# Fitting a nanobody to a helix-and-strand site on antibiotic biosynthesis monooxygenase

This site on antibiotic biosynthesis monooxygenase posed a mixed chemical problem. Hydrophobic side chains from helices and a neighboring strand lay among charged and polar groups, so a binder had to cover the greasy surface without burying those groups unpartnered. All structures and outcomes here came from computational prediction, and none was measured experimentally.

Target sequence: MTTPLTLIATLVAKAGFEVELEQTLQGLQGPSRSEADCIQYDFHRDAEQARTFHMIEQWRDEAALTAHEATPHFQTALPFIERAAEKLTITKMYRIS

Starting nanobody (VHH): EVQLVESGGGLVQPGGSLRLSCTASGMIASINVMGWYRQAPGNQRELAATISNKGATFYADSVKGRFTISRDKNTVYLQMNSLKPEDTAVYYCHLFNLRTGAYGKTYWGQGTQVTVSS

Predicted complex (target, then binder):
């Protein structure tokens, strides 16, 4: 009996790396959505702040997120994210109502 | 805190080899990337090679085929073969720590000099 886990990852691209970061994050969407316990994996550009992107995610539970973090598509993206992003914030939450 | 201890630099002739090592200690997140950036005189620090916590590797085009990165837990090794004068730089070990509930954080070693000259 578990409440789905909601996660928002917010990334700010380094100046000059906006296209690289966008392509990397966009490339995660398809494979992540194909994971059995992925409920939502939606890529967004921030409405006002240039170079800022958001990934809005829902996972069946914490174990599903842990499995996602071990996938080849996630692991392969990590070095590109480190190269292209100057800031990454991850917020995990559970819906109350 | 995270501490990085690196070693293995030095002076070598063109065509030679060196092996760098770096050990991370402290609060290391389960999701992380380790490896080396390098900075030649007058240039910005650039990525050379990295390896994730599950062994996914990335190499800059300038070193691909000549450098090999490997990892044993929190110790990473960079085997540098067929060294060229253009590889002369200070090599900085790095760790990118991705902690849940916080932003990702990068830690740097003090750097080790690699000099390739005849």
């Amino acid at each position: 009996m578990t409440t789905p886990l909601t996660l928002i990852a917010t990334l700010v691209a380094k100046a000059g790396f906006e296209v690289e970061l966008e392509q990397t994050l966009q490339g995660l969407q398809g494979p992540s959505r194909s994971e059995a316990d992925c409920i939502q994996y939606d890529f967004h550009r921030d409405a006002e702040q240039a170079r800022t992107f958001h990934m809005i995610e829902q996972w069946r539970d914490e174990a599903a997120l842990t499995a996602h973090e071990a996938t080849p598509h996630f692991q392969t993206a990590l070095p590109f994210i480190e190269r292209a992003a100057e800031k990454l914030t991850i917020t995990k939450m559970y819906r109350i109502s | 805190e995270v501490q990085l201890v690196e070693s293995g630099g030095g002076l070598v002739q063109p065509g030679g080899s060196l092996r760098l090592s770096c050990t991370a200690s402290g609060m290391i997140a389960s999701i992380n990337v380790m490896g080396w950036y390098r900075q030649a005189p007058g240039n910005q620090r650039e990525l050379a090679a990295t390896i994730s916590n599950k062994g996914a590797t990335f190499y800059a085009d300038s070193v691909k085929g000549r450098f090999t990165i490997s990892r044993d837990k929190n110790t990473v090794y960079l085997q540098m073969n067929s060294l060229k004068p253009e590889d002369t730089a200070v090599y900085y070990c790095h760790l990118f720590n991705l902690r849940t509930g916080a932003y990702g954080k990068t830690y740097w070693g003090q750097g080790t000099q690699v000099t390739v000259s005849s």

Numbering runs sequentially along each chain rather than by an antibody scheme. Initially, the binder's CDR1 lay against target Glu69, Phe74 and Leu78, CDR2 covered Gln75, Pro79 and Phe80, and CDR3 reached Glu82 and the strand from Leu88 to Lys92. Each trial mutated the incumbent, meaning the best design so far, and was compared with it. Mutated residues are always the binder's.

## Trial 1: p.Tyr103Glu

Tyr103 in CDR3 only grazed target Leu88 and Thr89. Glutamate was predicted to be tolerated, with no clear gain, and was not kept. It packed against target Lys87 and formed a salt bridge with it, but an exposed ion pair may barely repay the water it displaces.

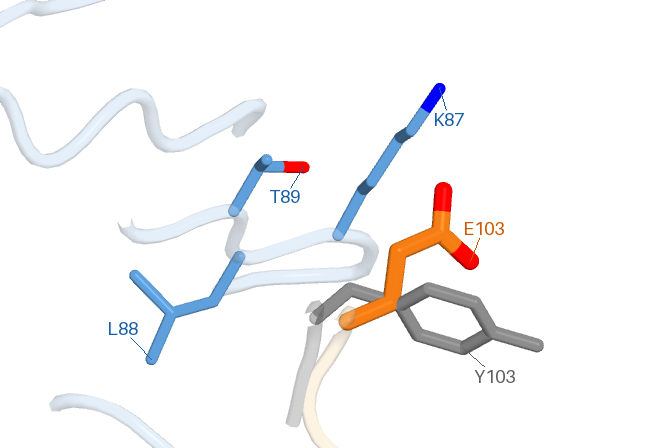
p.Tyr103Glu beside target Lys87, Leu88 and Thr89, with the old side chain gray, the new one orange and target residues blue. The close-ups each come from a single predicted structure, whose polar contacts are dashed; some don't hold up in repeat predictions, and the text doesn't count them.

## Trial 2: p.Leu98Met

Leu98 in CDR3 rested on target Leu88 and Ile90. With methionine, predicted affinity held about level, and leucine stayed. Met98 kept those partners and also reached target Phe74, suggesting that this hydrophobic patch accepted either side chain.

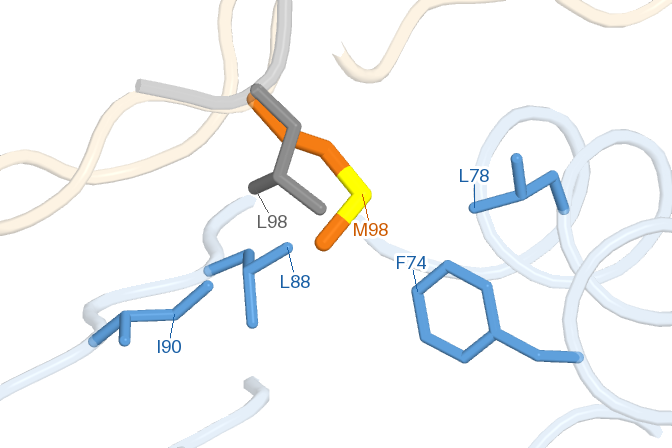
p.Leu98Met with target Phe74, Leu78, Leu88 and Ile90.

## Trial 3: p.Ser52Asn + p.Asn53Met

Both original CDR2 residues hydrogen-bonded to target Gln75. The double mutant was far less likely to bind, by the model, and was discarded. It had no reliable pose from which to read contacts. Disrupted bonding around Gln75 was a plausible cause, though neither mutation could be blamed alone.

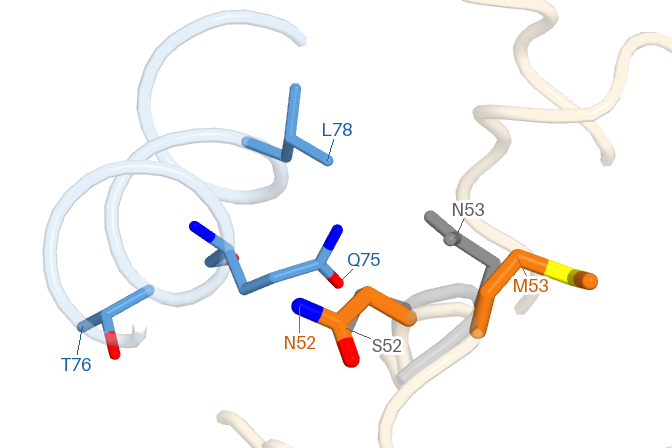
p.Ser52Asn + p.Asn53Met laid onto the earlier design's pose, near target Gln75, Thr76 and Leu78.

## Trial 4: p.Thr50Lys + p.Leu98Ser

Thr50 in CDR2 brushed target Pro79, while Leu98 lay on target Leu88 and Ile90. Together the mutations were predicted to be severely damaging, so the starting design remained the incumbent. The model could not place this variant with confidence. Lysine may have crowded the helix, or serine may have left the hydrophobic patch uncovered.

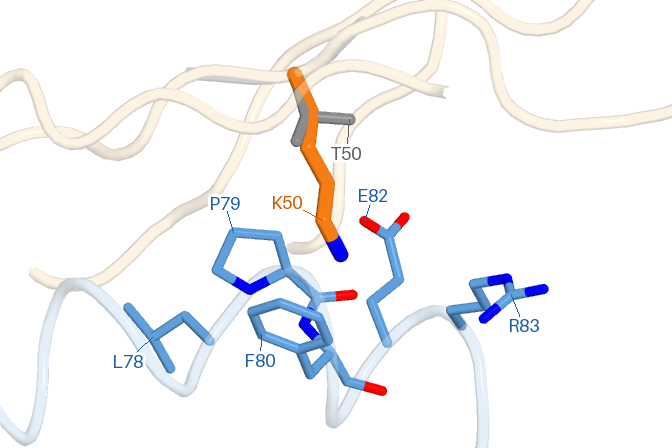
p.Thr50Lys laid onto the earlier design's pose, near target Leu78, Pro79, Phe80, Glu82 and Arg83.

## Trial 5: p.Ser52Thr + p.Gly104Ala

Ser52 hydrogen-bonded to target Gln75, and Gly104 in CDR3 paired its backbone with that of target Leu88. Predicted affinity rose, and the double mutant became the incumbent. Both bonds survived, while Thr52 added packing on target Leu78 and Pro79, Ala104 on Leu88, and binder Tyr103 on Thr89. Each mutation added a methyl group without removing a bonding group, which probably tightened the fit, although their contributions were not separated.

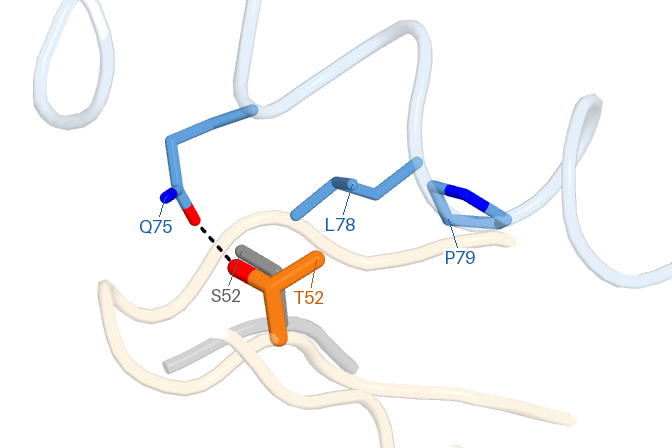
p.Ser52Thr with target Gln75, Leu78 and Pro79.

## Trial 6: p.Ala56Thr

Ala56 in CDR2 sat against target Gln75. Threonine underperformed in silico and was dropped. The binder adopted a different pose, in which Thr56 merely skimmed target Ala67. The original arrangement may have lacked room for a branched side chain here.

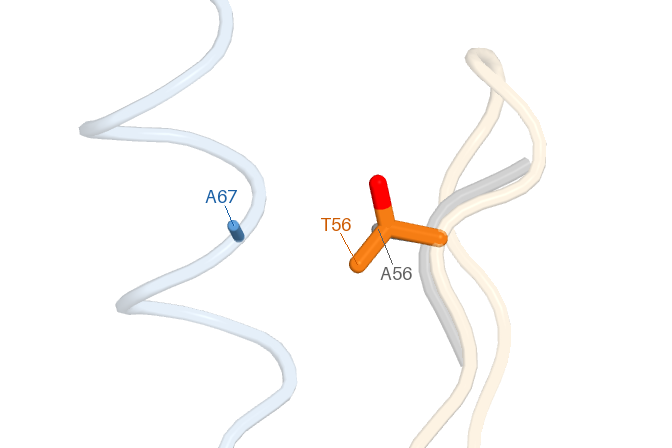
p.Ala56Thr near target Ala67, with the old binder laid onto the new pose.

## Trial 7: p.Phe58Leu

In the incumbent, Phe58 of CDR2 contacted target Pro79, Phe80 and Arg83. Leucine was predicted to stabilize the complex and was carried forward. It kept the same partners, while binder Tyr37, in the framework, gained a hydrogen bond and packing with target Glu82. Binder His94 also gained packing there, and Ile31 lost touch with target Leu78. The smaller hydrophobe perhaps let the binder settle closer to Glu82.

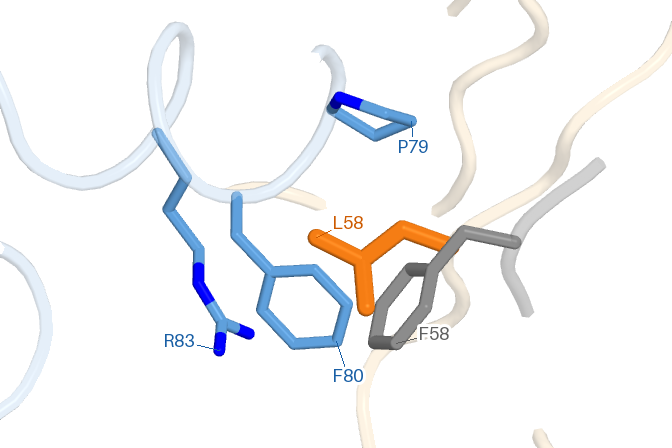
p.Phe58Leu with target Pro79, Phe80 and Arg83.

## Trial 8: p.Ile31Val + p.Ala104Gly

Ile31 in CDR1 leaned on target Glu69, while Ala104 both packed on target Leu88 and bonded to its backbone. The pair outperformed the incumbent in silico and replaced it, returning position 104 to glycine. Val31 still met Glu69, and Gly104 retained only the backbone bond. Binder Lys54 gained contact with target Ala70, and Leu98 with Glu69. Trimming bulk may have improved the seating, but neither mutation was tested alone.

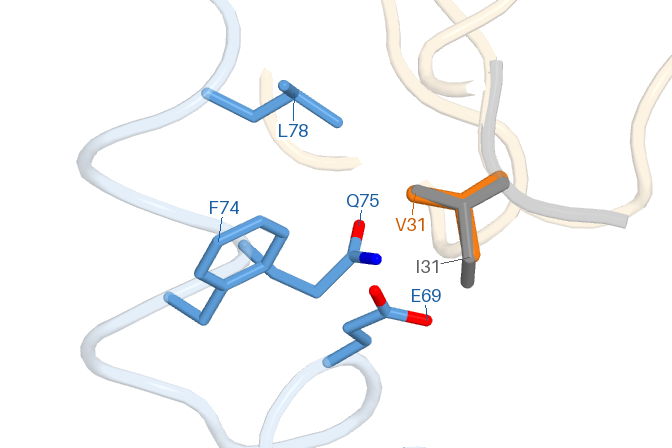
p.Ile31Val with target Glu69, Phe74, Gln75 and Leu78.

## Trial 9: p.Leu98Tyr

Leu98 now touched target Glu69, Phe74, Leu88 and Ile90. Tyrosine left predicted affinity essentially unchanged and was not adopted. The ring exchanged Glu69 for Leu78 and kept the other partners, while binder Val31 reached Phe74 and Asn53 and Lys54 hydrogen-bonded to Gln75. Like methionine, it apparently covered the patch about as well as leucine.

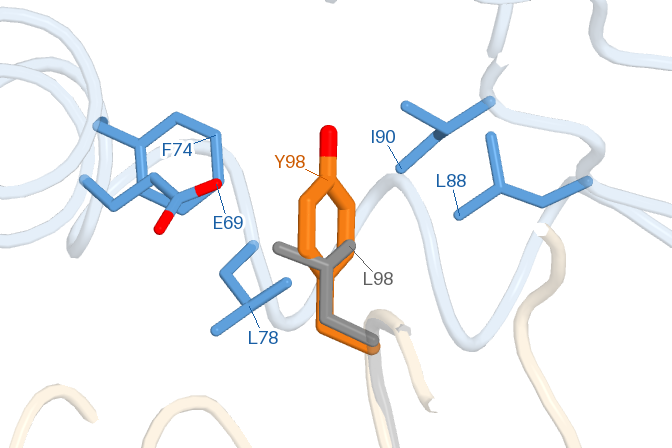
p.Leu98Tyr with target Glu69, Phe74, Leu78, Leu88 and Ile90.

## Trial 10: p.Val33Ile

Val33 in CDR1 was nestled against target Leu78 and Glu82. Isoleucine was predicted to destabilize the complex, so valine stayed. Ile33 found no new partner, and binder Leu98 lost contact with target Glu69. The extra carbon may have nudged an already snug interface apart.

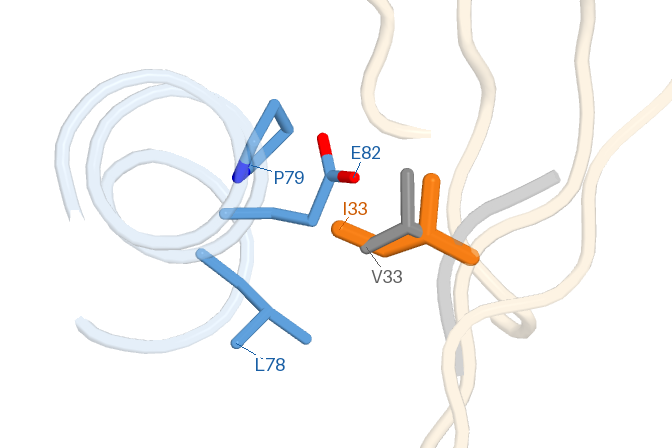
p.Val33Ile with target Leu78, Pro79 and Glu82.

## Trial 11: p.Leu98Val

This mutation shortened the side chain spanning target Glu69, Phe74, Leu88 and Ile90. Predicted affinity fell sharply, and the incumbent stood. Val98 reached only Leu88, and neighboring binder Arg99 lost its salt bridge to Glu69 and its packing on Ile90. Despite some new contacts elsewhere, valine seemed too short to fill the patch and support the loop.

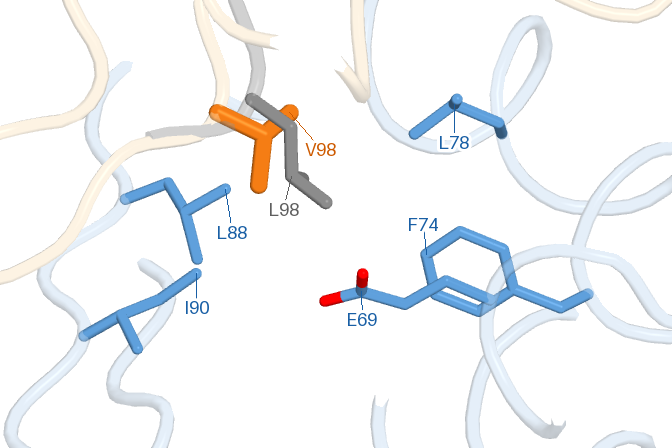
p.Leu98Val with target Glu69, Phe74, Leu78, Leu88 and Ile90.

## Trial 12: p.Ala102Gly + p.Gly104Ala

These CDR3 residues made backbone hydrogen bonds to the target strand, Ala102 with Ile90 and Gly104 with Leu88. The exchange was predicted to be roughly neutral and was not retained. Both bonds persisted and Ala104 packed on Leu88, while binder Asn53 gained a bond to Gln75 and Leu98 lost Glu69. Main-chain pairing probably mattered more than either methyl group.

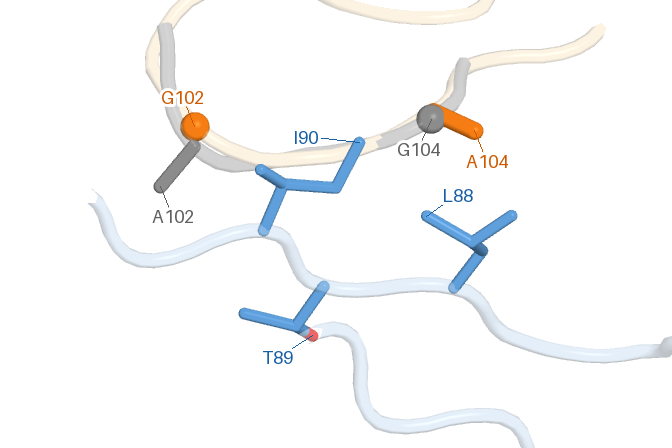
p.Ala102Gly + p.Gly104Ala along target Leu88, Thr89 and Ile90.

## Trial 13: p.Leu98Arg

Arginine replaced the leucine lying on target Glu69, Phe74, Leu88 and Ile90. By the model, this variant was much less likely to bind, and it was rejected. In an altered pose, Arg98 formed salt bridges with target Glu62 and Glu69, packed on Leu65 and hydrogen-bonded to Thr66, but also approached the like-charged Lys92. Those polar contacts apparently could not make up for leaving the hydrophobic patch.

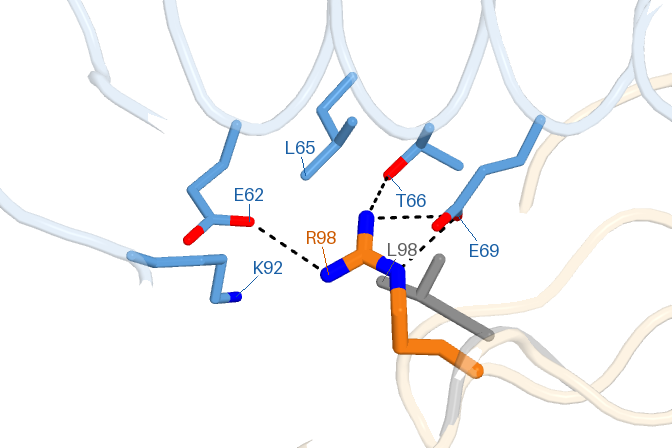
p.Leu98Arg with target Glu62, Leu65, Thr66, Glu69 and Lys92, with the old binder laid onto the new pose.

## Trial 14: p.Asn32Asp + p.Asn53Asp

Asn32 in CDR1 made only glancing contact with target Leu78, as did Asn53 with Gln75. The two aspartates were predicted to be damaging and were not kept. Their contacts remained marginal, and binder Arg99 even gained a salt bridge to target Glu62, so the contacts did not explain the decline.

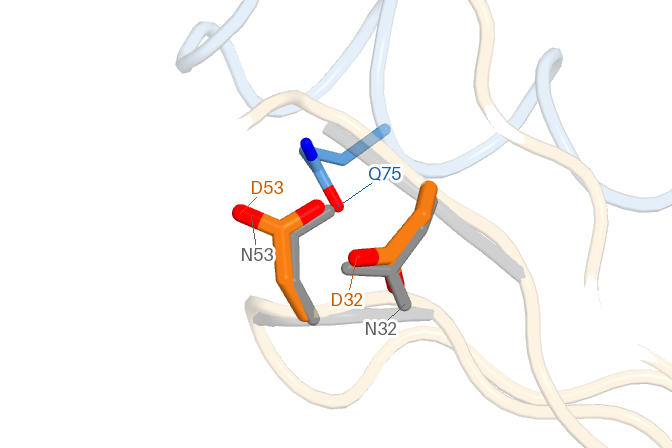
p.Asn32Asp + p.Asn53Asp near target Gln75.

## Trial 15: p.Asn53Arg + p.Arg99Ile

Asn53 hardly met target Gln75, whereas Arg99 in CDR3 formed a salt bridge with target Glu69 and packed on Ile90, close to the positive Lys92. This variant underperformed badly in silico and was set aside. Arg53 stayed peripheral, Ile99 made no consistent contact, and binder Leu98 lost Glu69 and Phe74. Removing the salt bridge may have loosened CDR3, although Arg53 could have contributed.

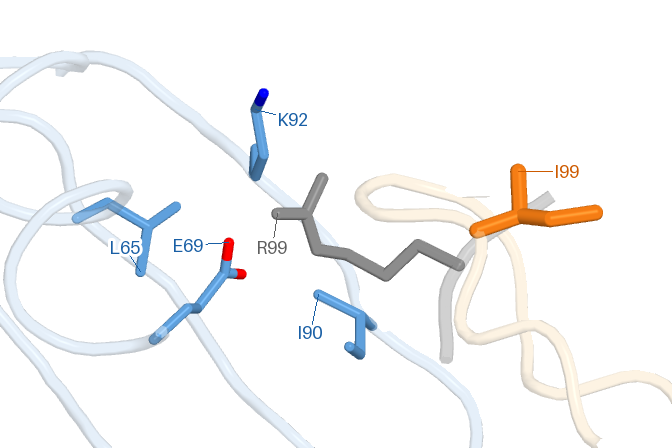
p.Arg99Ile with target Leu65, Glu69, Ile90 and Lys92.

## Trial 16: p.Arg99Asn

Here Arg99, the partner of target Glu69 and Ile90, was changed alone. Predicted affinity fell, and arginine was retained. Asn99 hydrogen-bonded to Glu69 but no longer packed on Ile90, and binder Leu98 lost Glu69. Arginine's charge and reach seemed worth more than any repulsion from target Lys92.

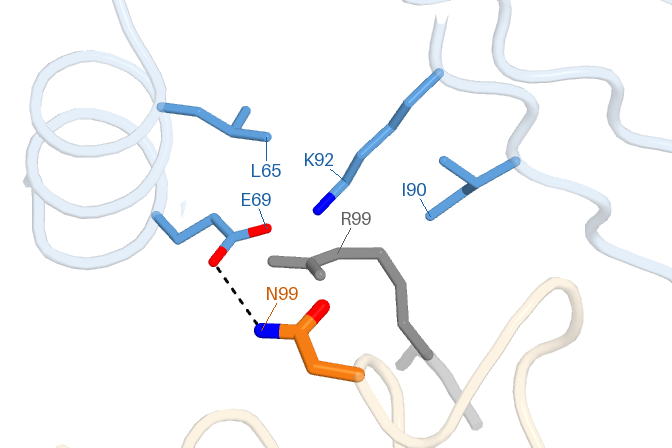
p.Arg99Asn with target Leu65, Glu69, Ile90 and Lys92.

## Trial 17: p.Lys54Ile + p.Gly104Gln

Lys54 in CDR2 lay across target Ala70 and Gln75, and Gly104 bonded to the Leu88 backbone. The combination was predicted to destabilize the complex greatly, leaving the incumbent in place. Ile54 kept only Gln75, while Gln104 preserved the backbone bond and packed on Leu88. Binder Gly101 gained a backbone bond to Ile90, but Arg99 lost Glu69 and Ile90. Either mutation might have shifted the loops.

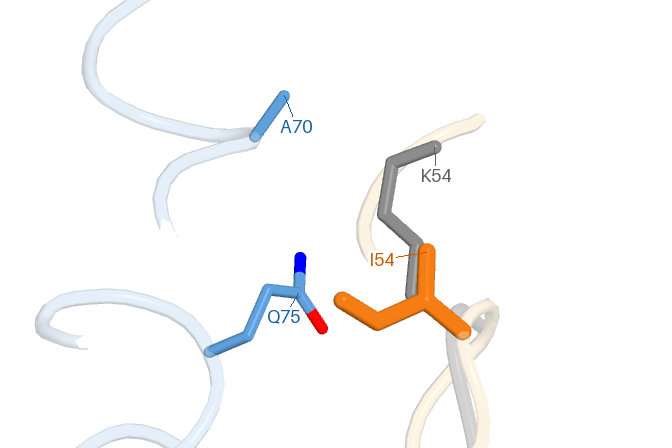
p.Lys54Ile with target Ala70 and Gln75.

## Trial 18: p.Phe96Asn + p.Gly104Ser

Phe96 in CDR3 pressed on target Glu82, with Gly104 paired to target Leu88. The variant was less likely to bind, by the model, and went no further. Both new residues kept those contacts, but binder Tyr37 lost packing on Glu82, and Leu98 exchanged Glu69 and Phe74 for Leu78. Losing the aromatic ring may have let the packing rearrange, though serine's role was unresolved.

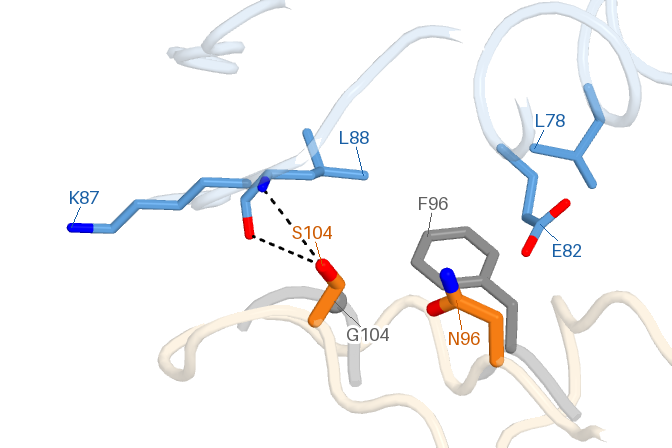
p.Phe96Asn + p.Gly104Ser with target Leu78, Glu82, Lys87 and Leu88.

## Trial 19: p.Ala102Ile

Ala102 held target Ile90 through a backbone hydrogen bond. Isoleucine performed about equally in silico, so alanine stayed. The bond remained, binder Asn53 and Lys54 gained bonds to Gln75, and Leu98 lost Glu69. As with glycine earlier, side-chain size here seemed to matter little.

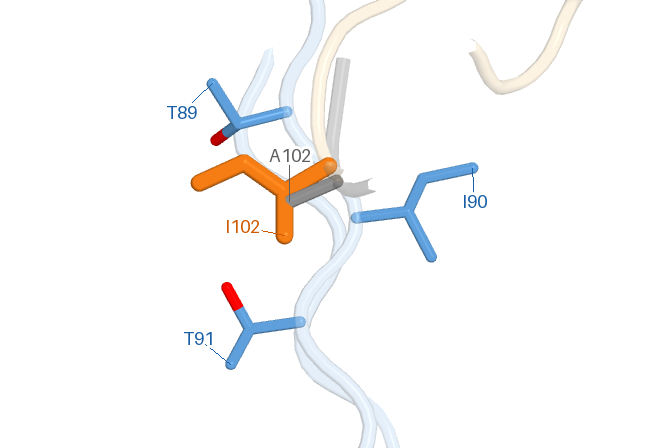
p.Ala102Ile with target Thr89, Ile90 and Thr91.

## The resulting design and what the target wants

The best design came from trial 8 and carried p.Ile31Val + p.Ser52Thr + p.Phe58Leu. It far outperformed the starting nanobody in silico, with a confidently predicted interface.

Final sequence: EVQLVESGGGLVQPGGSLRLSCTASGMIASVNVMGWYRQAPGNQRELAATITNKGATLYADSVKGRFTISRDKNTVYLQMNSLKPEDTAVYYCHLFNLRTGAYGKTYWGQGTQVTVSS

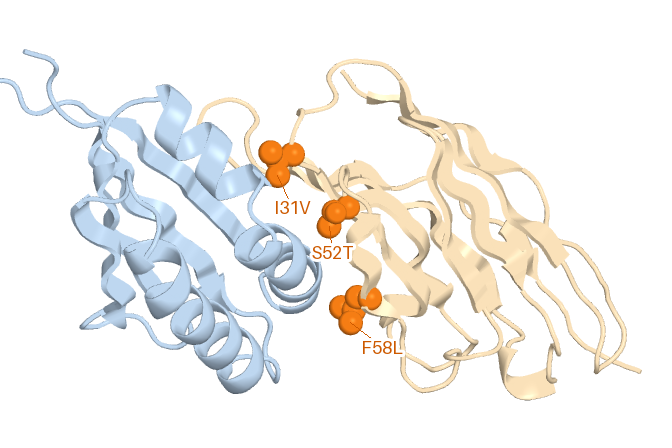
The final complex, with the target pale blue, the binder pale orange and side chains that differ from the start as orange spheres.

Along the target's helices, the predictions favored compact side chains: Val31 against Glu69, Val33 against Leu78 and Glu82, Ala56 against Gln75, and Leu58 over Pro79, Phe80 and Arg83. Thr52 combined a hydrogen bond to Gln75 with nonpolar packing, although it and Val31 each arrived alongside another mutation. Target Glu82 was held by hydrogen bonds from binder Tyr37 and His94, with Phe96 packed against it.

In CDR3, they favored leucine, methionine or tyrosine at position 98, long enough to cover target Phe74, Leu88 and Ile90, and arginine at 99 to pair with Glu69. Positions 102 and 104 bonded to the target strand through their backbones. Position 102 accepted varied sizes, while 104 appeared in favorable designs only as glycine or alanine.

The predictions argued against a short or charged residue at 98, extra bulk at 33 or 56, and removing Arg99. They also gave no reward for new salt bridges at the rim, favoring instead close packing with the existing polar anchors intact.